Mutating a helical minibinder against FlgC

A lone tyrosine stood among aliphatic and charged side chains on the largely helical surface of the target, FlgC, a protein of the bacterial flagellar rod.

Target sequence: MIPAFQSALSGLRAFGTRMESNGNNIANAETNGFKKTRVLLEETKPHGVKSRIEKVNTEGTTVFQEAANGLEPVKLSNVELSEEIPETIINSRMYEANLKTIKVADDMVGSLLKIKS

Starting minibinder, 70 residues: SEARKALIEVLKEIVEQFKKFHEILQEILDDGDDDDDDLAELRRFAEINKKLLAKFEARIAKEEKALAAQ

All structures and outcomes here came from computation, so they reflect predicted interfaces and not measured affinities. The starting design could not be placed on FlgC with confidence.

1. I28V, in the binder's first helix, performed about as well as the starting design in silico. The smaller valine lay against target Ile102 and Asp106, but the original isoleucine had no reliable placement for comparison. The mutation was not kept.

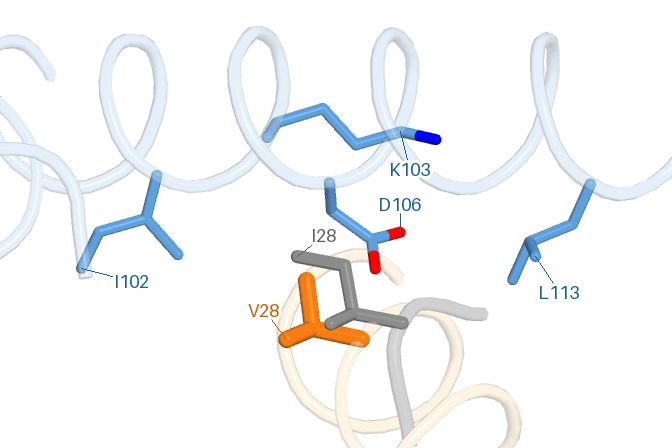
Binder mutation I28V, with the old side chain in gray, the new one in orange, and target Ile102, Lys103, Asp106 and Leu113 in blue. Dashes in these pictures mark polar contacts in a single prediction; only those that persist from model to model count as bonds in the text.

2. D38E, in the second helix, left the computed outcome essentially unchanged. Glutamate kept the negative charge and added reach, yet only grazed target Leu113. Asp38 stayed in the binder.

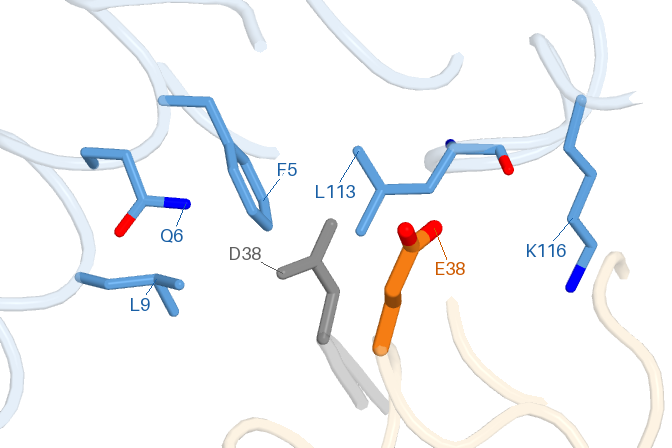
D38E with target Phe5, Gln6, Leu9, Leu113 and Lys116.

3. With D31L, at the end of the first helix, the mutant underperformed the starting design in silico. A hydrophobic side chain replaced an acid, but neither design had a dependable pose, so contacts could not explain the loss.

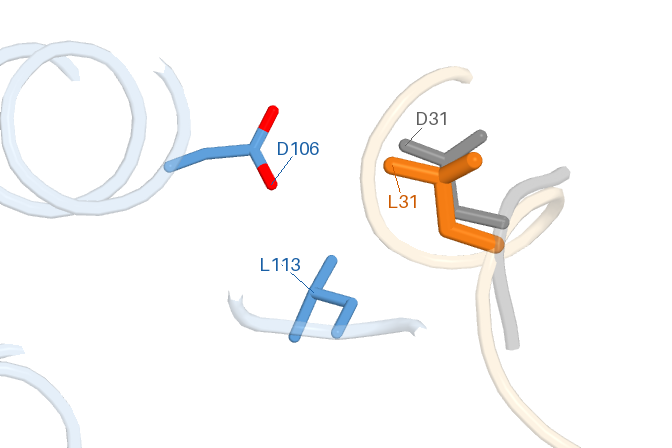
D31L, with the old binder laid onto the new pose beside target Asp106 and Leu113.

4. I28W underperformed in silico and was dropped. The bulky indole may have been hard to accommodate where isoleucine and valine had been interchangeable, although the placement was too uncertain to show this.

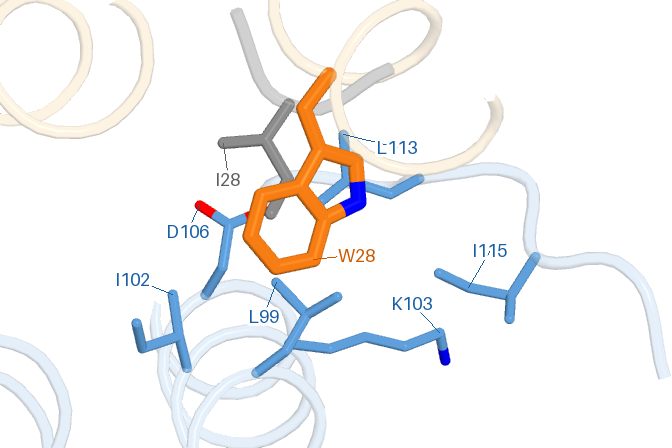
I28W among target Leu99, Ile102, Lys103 and Asp106.

5. E27V, in the first helix, also underperformed in silico. Valine removed a charge and generally suits helices less well than glutamate, but no trustworthy pose distinguished these explanations. The starting sequence remained the best design so far.

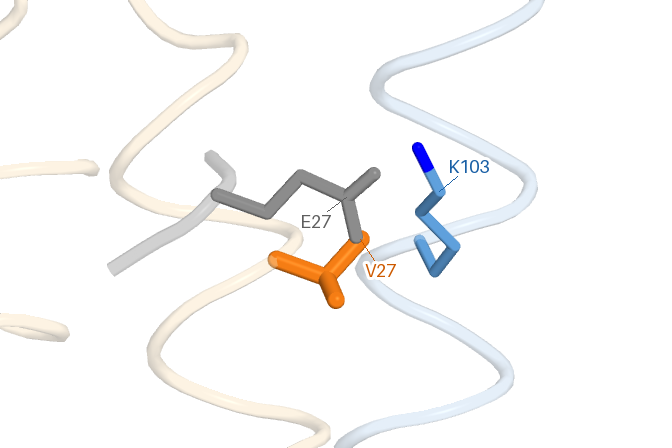
E27V beside target Lys103.

6. F45Y, in the second helix, came out level with the starting design in silico. Adding a hydroxyl to the ring left the binder's position unresolved, and the phenylalanine was retained.

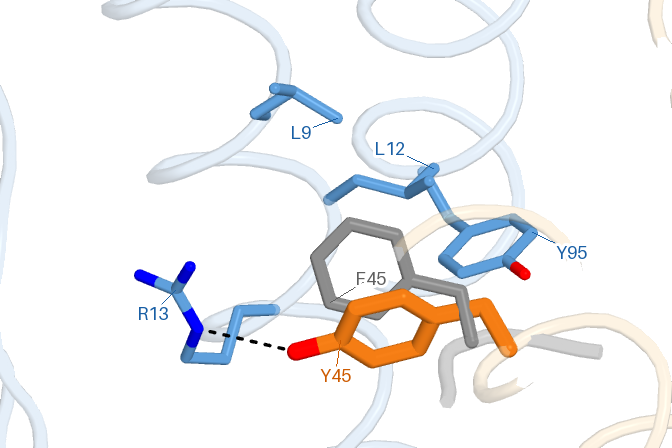
F45Y with target Leu9, Leu12, Arg13 and Tyr95.

7. F21H, in the first helix, outperformed the starting design in silico. The previously unplaced binder now had a defined pose, with His21 nestled among target Met19, Ser92, Tyr95, Glu96 and Leu99 and hydrogen-bonded to the Ser92 backbone. Histidine probably suited this partly polar patch because it offered a flat ring plus nitrogens that phenylalanine lacks. This mutant became the best design so far.

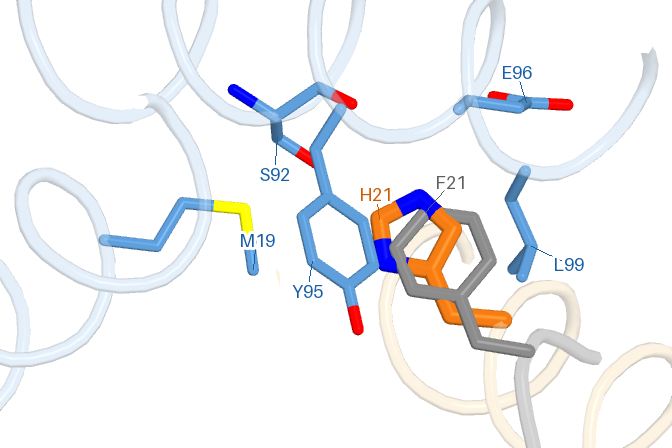
F21H among target Met19, Ser92, Tyr95, Glu96 and Leu99.

8. Adding F45D gave a mutant that underperformed the F21H design in silico. Binder Phe45 had rested against target Leu12 and Arg13, whereas aspartate merely brushed Arg13. An opposite charge near the arginine apparently could not replace the ring's broad packing surface, which the earlier tyrosine had preserved. Phe45 stayed.

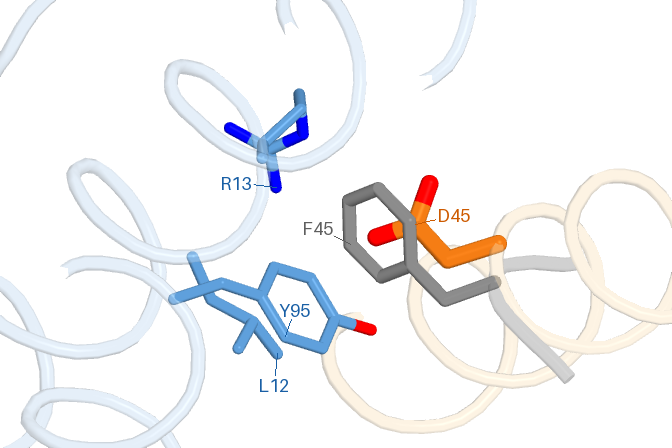
F45D with target Leu12, Arg13 and Tyr95.

9. L42F, in the second helix, outperformed the F21H design in silico by a wide margin. Leucine had scarcely reached target Leu9, Leu12 and Ile102, while phenylalanine packed against them, suggesting that the larger ring filled a hydrophobic gap between target helices. Elsewhere, binder Leu52 gained contact with target Met19 as His21 lost it. F21H/L42F was carried forward.

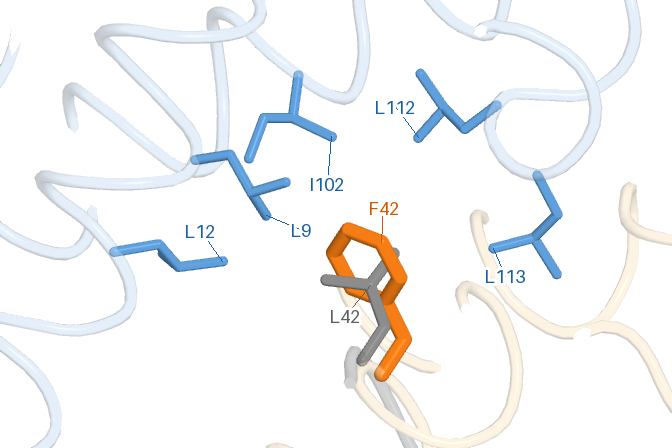
L42F with target Leu9, Leu12, Ile102, Leu112 and Leu113.

10. The I28Y mutant severely underperformed F21H/L42F in silico. Isoleucine had lain against target Ile102, Lys103 and Leu112; tyrosine instead contacted Leu99 and hydrogen-bonded to its backbone. Binder Ile24 and Glu27 also lost their packing on target Lys103, and binder Asp31 moved away from target Asp106. As with tryptophan, a large ring seemed a poor fit here, at a cost the new hydrogen bond did not repay. Ile28 was kept.

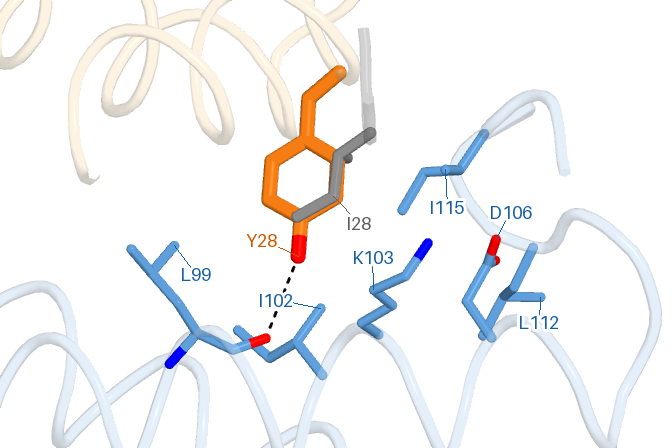
I28Y among target Leu99, Ile102, Lys103, Asp106 and Leu112.

11. E13D, in the first helix, made no appreciable difference in silico. Neither acid held a consistent contact with the target in this comparison, so shortening the side chain probably had little to disturb. Glutamate remained.

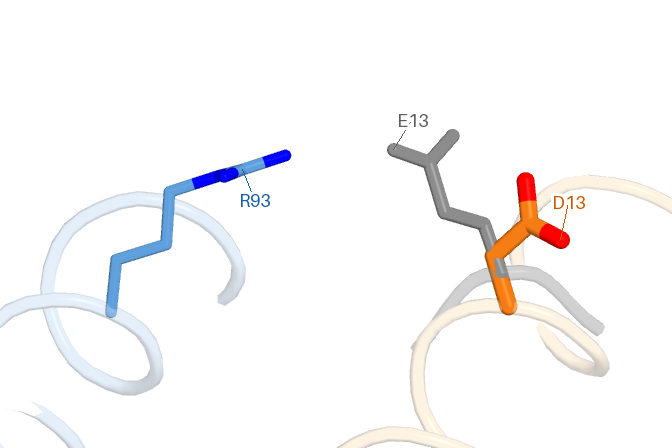
E13D with target Arg93.

12. With E41R, in the second helix, the mutant heavily underperformed the best design so far in silico. Binder Glu41 had packed against target Arg13 and formed a salt bridge with it. Arginine contacted target Leu9 but brought a positive charge close to Arg13. Turning attraction into repulsion was the likely cause of the drop, even though binder His21 regained target Met19. The mutation was discarded.

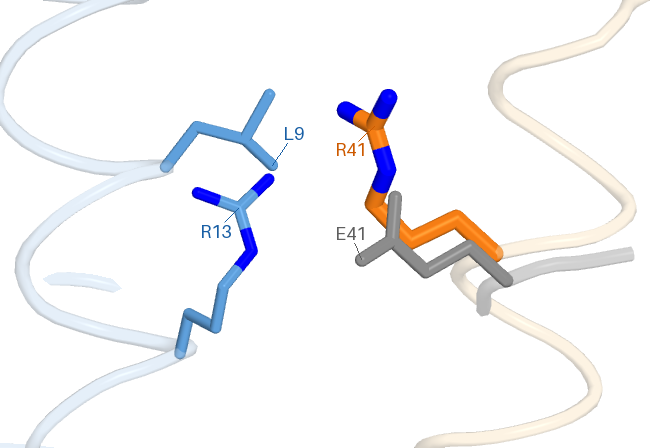
E41R beside target Leu9 and Arg13.

13. D31E roughly matched the best design so far in silico. Binder Asp31 had sat near the like charges of target Asp106 and Asp107. The longer glutamate made a salt bridge with target Lys103 but remained near both acids, which may have offset the benefit. Binder Gln17 and His21 picked up contacts with target Ser92 and Met19, respectively, yet the mutation was not adopted.

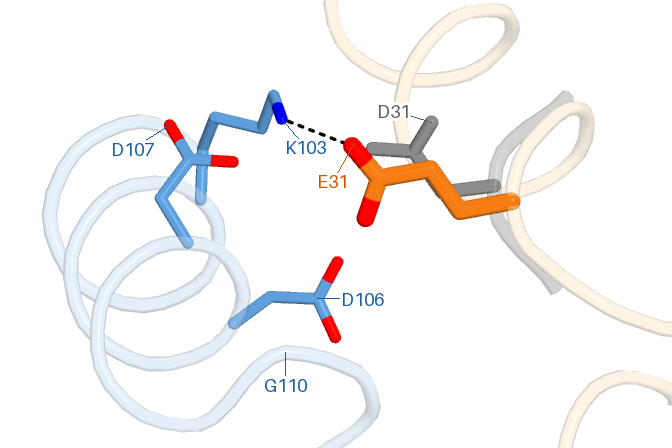
D31E with target Lys103, Asp106, Asp107 and Gly110.

14. F18W, in the first helix, proved about neutral in silico. Tryptophan preserved phenylalanine's contact with target Met19, reached Thr88 and hydrogen-bonded to Ser92. Binder Gln17 gained packing on Ser92 and a hydrogen bond to target Glu96, but binder His21 lost its bond to the Ser92 backbone. The gains and the loss may have cancelled, and Phe18 stayed.

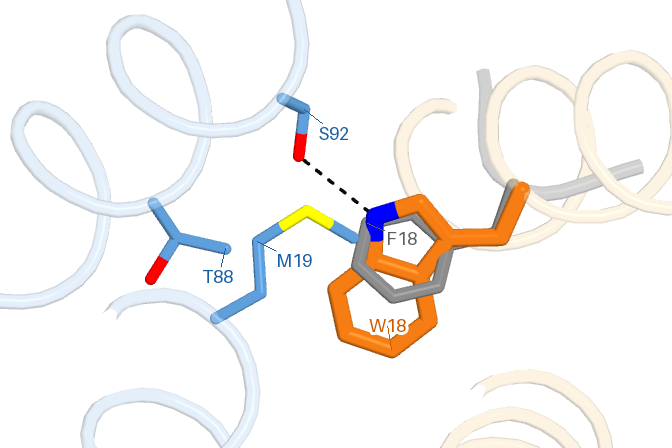
F18W with target Met19, Thr88 and Ser92.

15. G32M, in the loop between the binder's helices, outperformed F21H/L42F in silico. Glycine had only skimmed target Ser111, and methionine had no lasting target contact, so its own contacts did not explain the gain. Binder Gln17 now packed on target Ser92 and His21 on Met19, though the same additions had accompanied the neutral D31E. Replacing a flexible glycine may have steadied the loop. The mutation was carried forward.

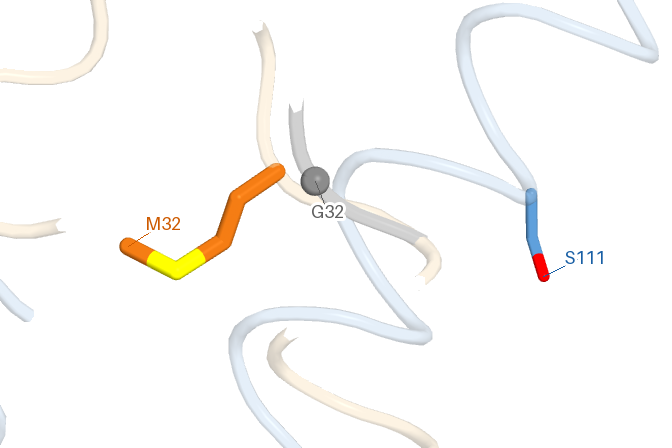
G32M with target Ser111.

16. V10Y, in the first helix, finished about even with F21H/L42F/G32M in silico. Both side chains leaned on target Ile85, which binder Leu7 and Ile14 also contacted in the mutant. The extra bulk appeared tolerated but unrewarded, and valine was retained.

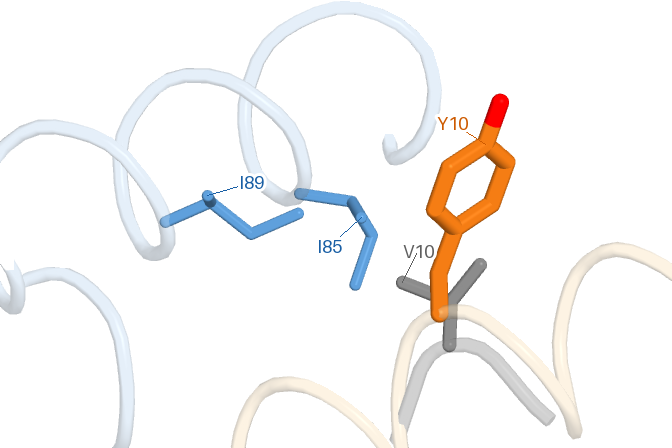
V10Y beside target Ile85 and Ile89.

17. For I48L, in the second helix, the computed outcome was much the same as for the best design so far. Leucine kept isoleucine's contact with target Glu20 and added Gly16, while binder Leu7 and Ile14 again met target Ile85. Either branching pattern seemed to serve, and Ile48 remained.

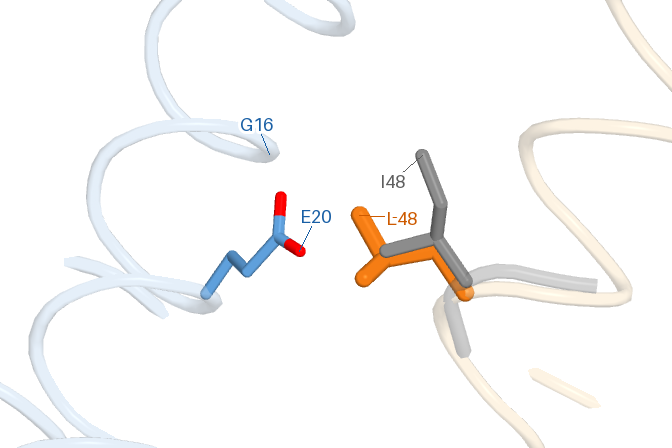
I48L beside target Gly16 and Glu20.

The best design overall was F21H/L42F/G32M, which far outperformed the starting design in silico and had a confidently predicted interface.

Final sequence: SEARKALIEVLKEIVEQFKKHHEILQEILDDMDDDDDDLAEFRRFAEINKKLLAKFEARIAKEEKALAAQ

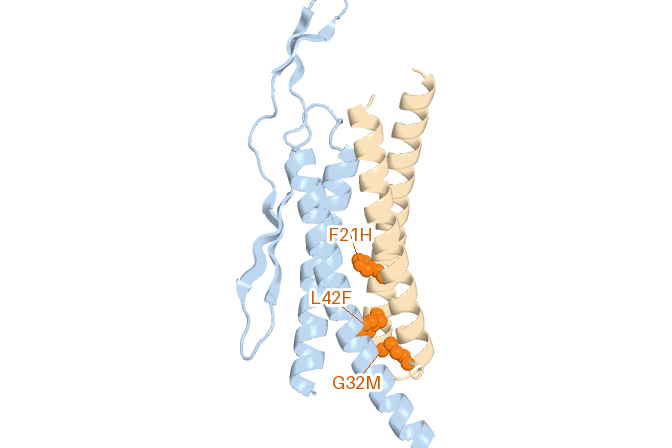
The whole final complex, with FlgC in pale blue, the binder in pale orange and the F21H/L42F/G32M side chains as orange spheres.

Against FlgC, the predictions favored two helices that combined close hydrophobic packing with well-placed polar groups. On the binder's first helix, that meant histidine at 21, a ring able to hydrogen-bond to target Ser92 while packing on Tyr95, and a compact aliphatic residue at 28 against target Ile102 and Lys103. On the second, it meant aromatic rings at 42 and 45 over target Leu9 and Leu12, and an acid at 41 facing target Arg13. Methionine was preferred to glycine at loop position 32, for reasons that remained unclear.

In the final model, binder Val10, Ile14, Phe18, Ile24, Leu25, Ile48, Leu52 and Phe56 extended the packing surface. Salt bridges also joined binder Glu13 to target Arg93, binder Asp31 to target Lys103, and binder Arg59 and Lys62 to target Glu30, although many of these supporting positions were never varied.

The predictions disfavored large aromatics at binder position 28, arginine at 41 and aspartate at 45. Valine at 27 and leucine at 31 also underperformed, though both were tried only before a reliable pose emerged. Added contacts alone, as with F18W and I48L, were not enough to improve predicted binding.